# Designing a minibinder for a phage integrase domain

The target is the N-terminal SAM-like domain of a *Pseudomonas* phage integrase.

Target sequence: MSDSLQEIAGYVAEKYLVDVAPTKKPATQKDNVREMKNLMAFFDDPPAPLETIQPLHVRQYLTWCKAAPVRANREKALLSAIWNFARDIGCTALANPCV

Starting binder: NAEDEFRDFRRRLKREILREQASGGSRGRRFYEMARRIYRIASLFSSDDDEEDEEELEEILRFLIRILRRPFRRFLSQ

This is the structural model for those sequences.
């Protein structure tokens, strides 16, 4: 990895929506896009390196989404899945903040 | 309605693709690949008959354009 390269949350989200989401049922793909939009509104606006996402921030996200707790928990599960995907493709070695 | 707005989006996107291809090189190819990815994902939403889909489609398109353009700027983060 070059010294100038930082993997941002939006980059990993894009790779997931392109490479992983299409393997799922169409309804799940739509849910993933909607869920990813909400996650990125919190974690990637402004764009931020993956390393900035800590367990504290995951708890903050759930509080931020308190009006829709079922949706928020599905979105946390998606964040966990994209983190594991990021580790699988070498974008980060950091521990999953959702665990 | 959602079908008309999606048709207008496709027309605008096609125009942008052609403009980028005219500029040539790897930039045009990467823009074309991005446009195909956006189109594929967005078409999941265009088959619904729900009127809420018109506003949601616009939000989804804005989101997709924002995040799918990031690979072109990956090396600018430093």
């Amino acid at each position: 990895m070059s010294d100038s390269l930082q993997e941002i949350a939006g980059y990993v989200a894009e790779k997931y929506l392109v490479d992983v989401a299409p393997t799922k049922k169409p309804a799940t793909q739509k849910d993933n896009v909607r869920e990813m939009k909400n996650l990125m509104a919190f974690f990637d606006d402004p764009p931020a390196p993956l390393e900035t996402i800590q367990p504290l921030h995951v708890r903050q996200y759930l509080t931020w989404c308190k009006a829709a707790p079922v949706r928020a928990n599905r979105e946390k599960a998606l964040l966990s899945a994209i983190w594991n995907f990021a580790r699988d493709i070498g974008c980060t070695a950091l521990a999953n903040p959702c665990v | 309605n959602a079908e008309d707005e999606f048709r207008d989006f496709r027309r605008r996107l096609k125009r942008e693709i052609l403009r980028e291809q005219a500029s040539g090189g790897s930039r045009g190819r990467r823009f074309y690949e991005m446009a195909r990815r956006i189109y594929r994902i967005a078409s999941l939403f265009s088959s619904d008959d729900d009127e809420e889909d018109e506003e949601e489609l616009e939000e989804i398109l804005r989101f997709l354009i924002r995040i799918l353009r990031r690979p072109f700027r990956r090396f600018l983060s430093q």

All structures and binding effects here are computed predictions, not experimental results.

## D48Q, I60Q and L68Y

In the starting binder, Asp48 forms a salt bridge with target Lys30, Ile60 rests against target Val33 and Lys37, and Leu68 meets target Glu14. With D48Q, I60Q and L68Y, the design is expected to be a much weaker binder. The model cannot place it reliably. Losing a charge pair and making a nonpolar contact polar could both contribute.

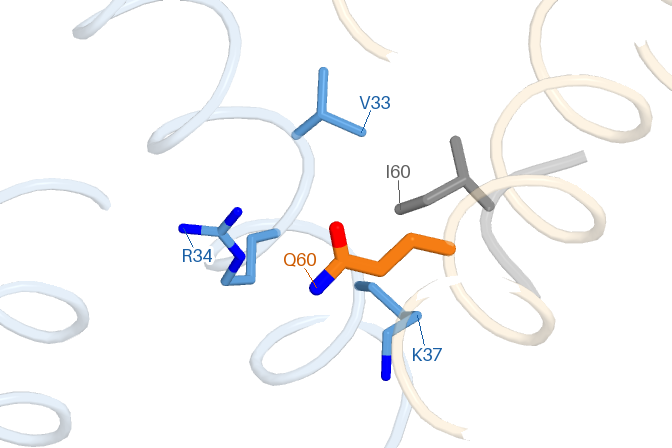
I60Q beside target Val33, Arg34 and Lys37, with the old side chain gray, the new one orange and target residues blue. The close-ups each come from a single predicted structure, whose polar contacts are dashed; the discussion ignores those that don't recur across predictions.

## G28A and I38L

G28A and I38L alter binder helix 2, where neither original residue consistently touches the target. The pair is predicted to be beneficial and becomes the incumbent, the best design so far. The binder shifts, bringing Leu38 against target Leu17 and Val18, and Met34 against target Glu14 and Val18. Leucine may fit this hydrophobic patch better, while Ala28, which makes no steady contact, may stabilize the helix.

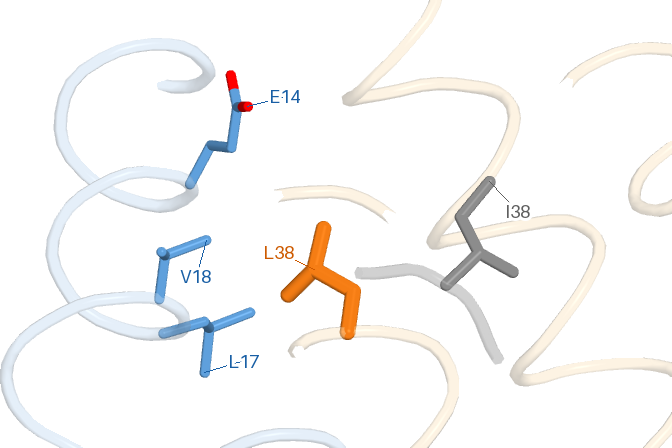
I38L with target Glu14, Leu17 and Val18.

## F45R and F63R

Binder Phe45 lies on target Lys30, Val33 and Arg34, and Phe63 covers target Val33, Met36, Lys37 and Met40. Combining F45R and F63R scores far below the incumbent, with no dependable binding arrangement. Arginine probably sacrifices aromatic packing while adding positive charge beside basic target residues.

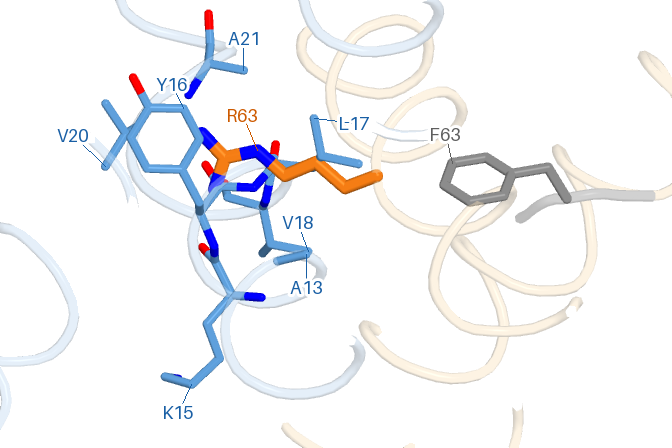
F63R overlaid on the earlier pose, with target residues including Tyr16, Leu17 and Val18.

## M34A

M34A shortens the binder methionine that touches target Glu14 and Val18. This is predicted to be helpful, and the design takes over as incumbent. Ala34 still reaches Val18, while binder Ile41 gains target Gln29 and Leu68 regains target Glu14. A smaller side chain may let the helices settle more snugly.

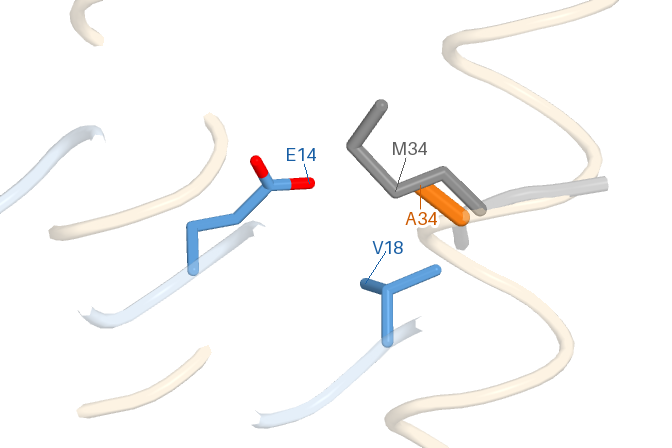
M34A with target Glu14 and Val18.

## R30E

R30E reverses the charge of a binder residue with no steady target contact. The substitution is predicted to be neutral and is not kept. Glu30 forms a salt bridge with target Lys15, but binder Ile41, Ile60 and Leu68 lose packing contacts, which may cancel the gain.

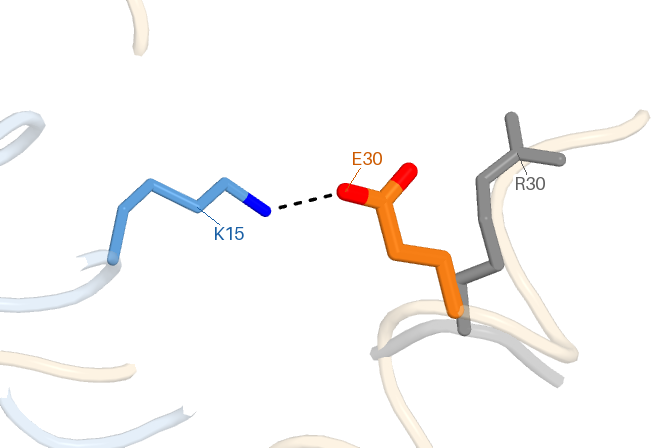
R30E with target Lys15.

## A35L, R37K and E51D

Binder Arg37 now pairs with target Asp19, whereas Ala35 and Glu51 have no regular partner. With A35L, R37K and E51D, the design is expected to be a stronger binder and becomes the incumbent. Binder Lys37 only grazes target Val18, and Leu35 and Asp51 make no steady contact. Elsewhere, binder Leu64 gains target Val33 and Ile67 gains target Ala13. The benefit may therefore be indirect, and no single substitution can be credited.

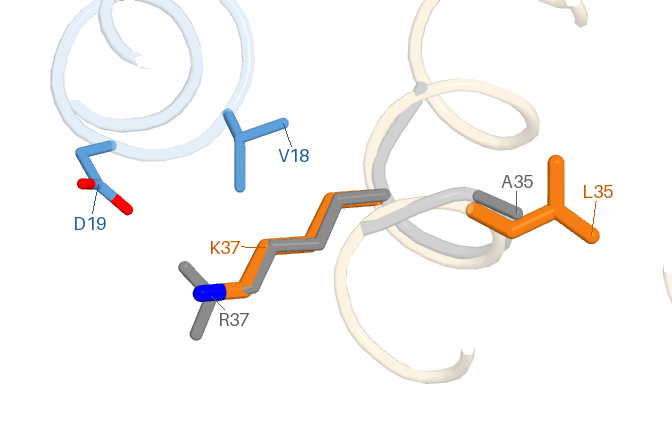
R37K and A35L with target Val18 and Asp19.

## I41E and R74A

Binder Ile41 touches target Gln29, while Arg74 lies against target Leu5 and Tyr11 and hydrogen-bonds to the tyrosine. Together, I41E and R74A are predicted to be highly deleterious. No credible complex emerges. Glutamate may be costly to bury, and alanine has neither arginine's reach nor its hydrogen-bonding group.

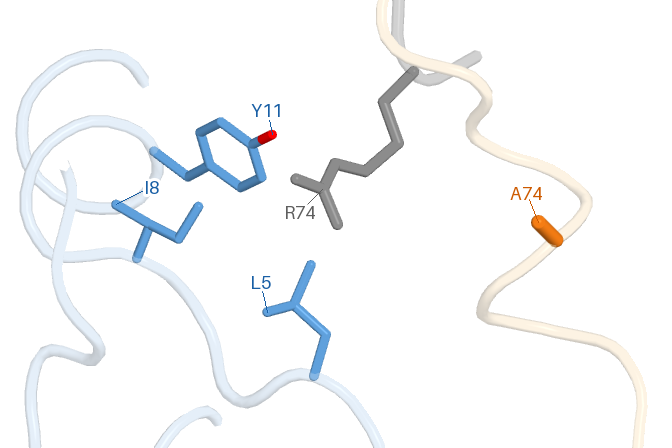
R74A overlaid on the earlier pose, with target Leu5, Ile8 and Tyr11.

## G25D

G25D replaces a binder loop glycine that has no steady target contact. The design scores far below the incumbent. Asp25 finds no partner either. Binder Glu52 gains salt bridges with target Lys30 and Arg34, but Ile41, Leu64 and Ile67 lose packing contacts. The loop may need a backbone shape that glycine adopts more easily.

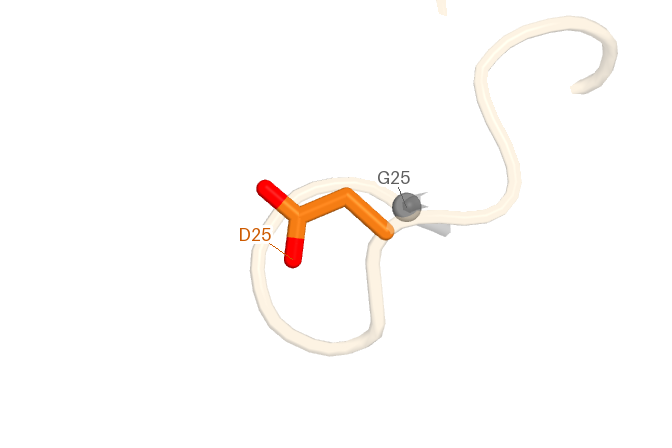
G25D, with the old binder overlaid on the new pose and no target residue close enough to draw.

## G24S, I67V and R73E

Binder Ile67 sits against target Gly10, Ala13 and Glu14, while Gly24 and Arg73 lack steady contacts. The combination of G24S, I67V and R73E is predicted to be very harmful. Val67 keeps Glu14 and reaches target Met40, but loses Gly10 and Ala13. Valine may underfill this shallow spot, although the other substitutions could also be responsible.

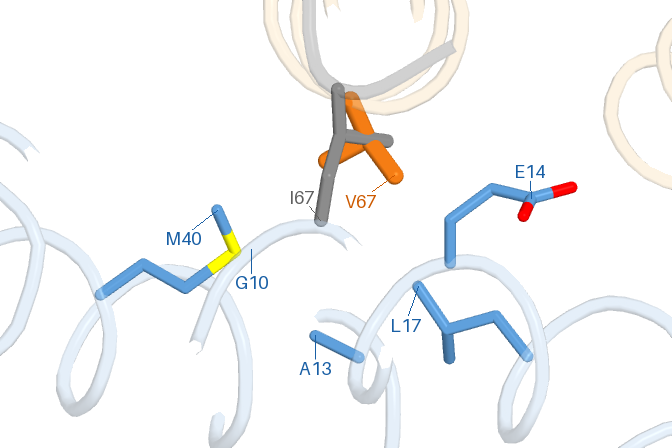
I67V with target Gly10, Ala13, Glu14, Leu17 and Met40.

## I41M and E59R

Binder Ile41 contacts target Gln29, and Glu59 forms a salt bridge with target Lys37. Introducing I41M and E59R is expected to give a far weaker binder, whose position on the target is uncertain. Arg59 would turn attraction into repulsion, and flexible methionine may fit less well than branched isoleucine.

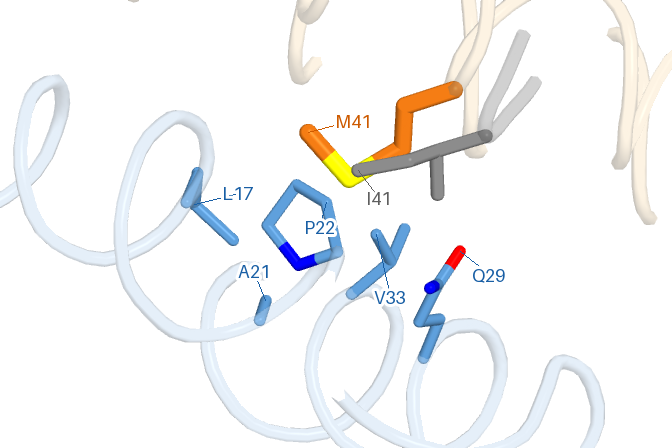
I41M with target Leu17, Ala21, Pro22, Gln29 and Val33.

## I60R

I60R puts a long, charged side chain where binder Ile60 meets target Val33. It is predicted to be strongly deleterious, leaving no reliable pose. The position probably needs a nonpolar residue, consistent with the earlier design containing I60Q. Nearby target Arg34 and Lys37 may also repel arginine.

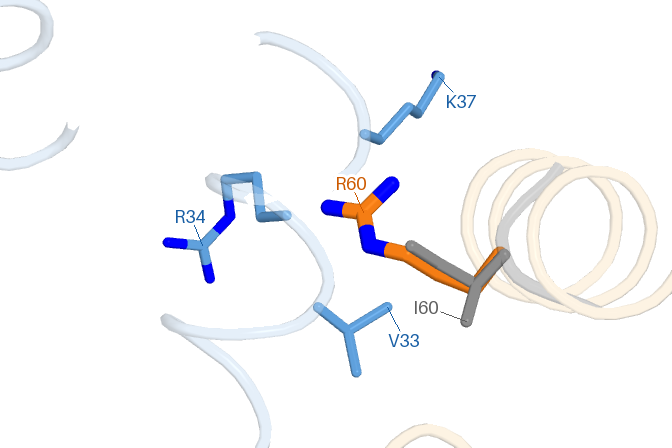
I60R with target Val33, Arg34 and Lys37.

## F63Y

F63Y adds a hydroxyl to the binder ring covering target Val33, Met36, Lys37 and Met40. The result scores far below the incumbent. Tyr63 retains the other contacts but loses Val33, and binder Ile41, Ile67 and Leu68 also lose packing. This largely hydrophobic site seems to tolerate added polarity poorly, which would also fit the design containing F63R.

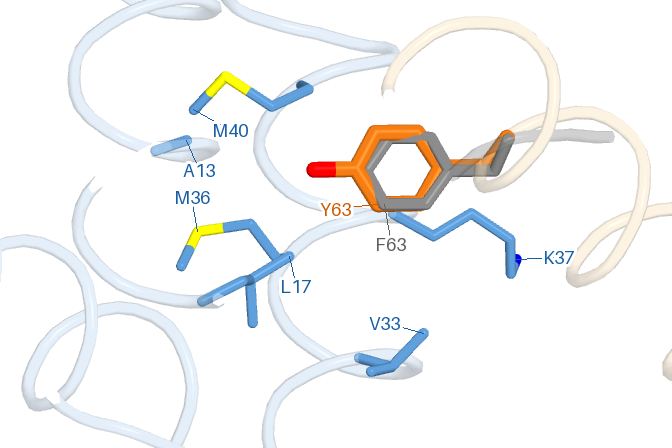
F63Y with target residues including Val33, Met36, Lys37 and Met40.

## L44F, F45L and R74K

Binder Leu44 touches target Pro26, Gln29 and Lys30, Phe45 touches target Lys30, Val33 and Arg34, and Arg74 engages target Leu5 and Tyr11. Jointly, L44F, F45L and R74K are predicted to be severely harmful. No convincing complex is found. Each substitution keeps its chemical class, suggesting that shape matters at one or more of these positions.

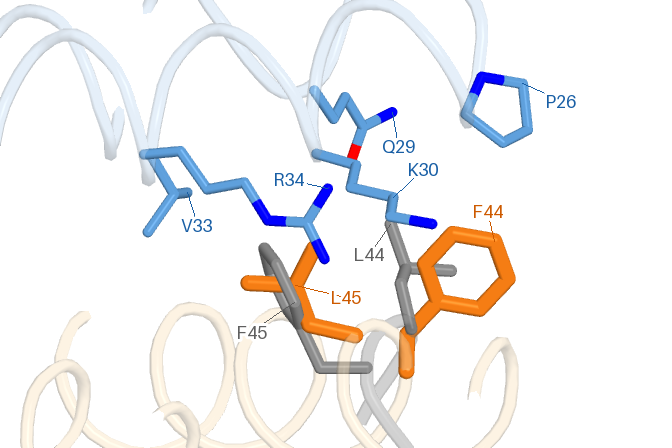
L44F and F45L with target Pro26, Gln29, Lys30, Val33 and Arg34.

## R10V

R10V lies in binder helix 1, where Arg10 has no steady target contact. This design is expected to be a much weaker binder. Val10 also stays clear, yet binder Leu64, Ile67 and Pro71 lose packing contacts, while Arg74 gains salt bridges with target Asp3 and Glu7. Local contacts do not explain this, though valine's low helix propensity might disturb the fold.

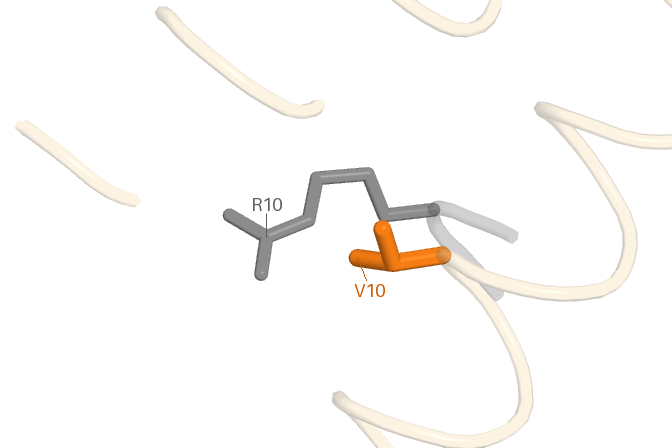
R10V, with no target residue close enough to draw.

## P71F

Binder Pro71 rests on target Tyr11, and P71F replaces it with a bulky aromatic residue. The substitution is predicted to be highly deleterious. Phe71 loses Tyr11 and only brushes target Glu14, while binder Ile41, Ile67 and Leu68 lose contacts. Proline's compact ring, or the bend it imposes, may help seat the end of helix 3.

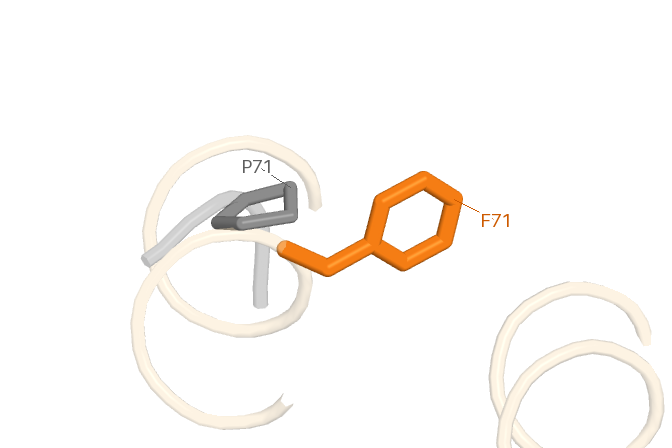
P71F, with the old binder overlaid on the new pose and no target residue close enough to draw.

## L38K and F63I

Binder Leu38 covers target Leu17 and Val18, and Phe63 spans target Val33, Met36, Lys37 and Met40. With L38K and F63I, the design scores far below the incumbent and cannot be placed with confidence. Lysine would bring charge to a hydrophobic patch, and isoleucine may be too small to replace the ring.

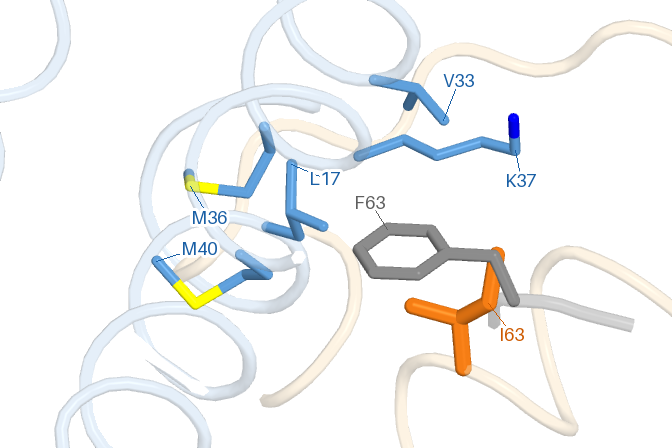
F63I overlaid on the earlier pose, with target Leu17, Val33, Met36, Lys37 and Met40.

## The final design

The best design carries G28A, M34A, A35L, R37K, I38L and E51D. It is expected to be a much stronger binder than the starting sequence, and its interface is modelled with confidence.

Final binder: NAEDEFRDFRRRLKREILREQASGGSRARRFYEALRKLYRIASLFSSDDDDEDEEELEEILRFLIRILRRPFRRFLSQ

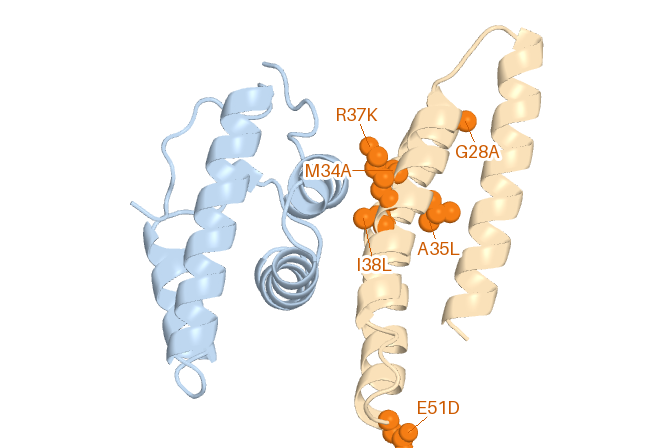
The final complex, with the target pale blue, the binder pale orange and substituted side chains as orange spheres.

## What this target wants from a binder

The predictions favor closely fitted nonpolar side chains on binder helices 2 and 3. Single substitutions give the clearest evidence: small Ala34 at target Val18, nonpolar Ile60 at target Val33, Phe63 over target Val33, Met36, Lys37 and Met40, and Pro71 at target Tyr11.

Combined substitutions lend less direct support to binder Leu38 on target Leu17 and Val18, to Ile41, Leu44 and Phe45 along the target helix from Pro26 to Arg34, and to Ile67 over target Gly10 and Ala13.

Complementary charges border this packing in the model. Binder Glu56 and Glu59 pair with target Arg34 and Lys37, binder Arg70 pairs with target Asp44, and binder Arg74 hydrogen-bonds to target Tyr11.

The predictions disfavor polar or charged groups at binder positions 60 and 63, extra bulk at 34 and 71, and new salt bridges gained at the expense of packing. They also favor keeping binder Gly25 and Arg10, although neither steadily touches the target.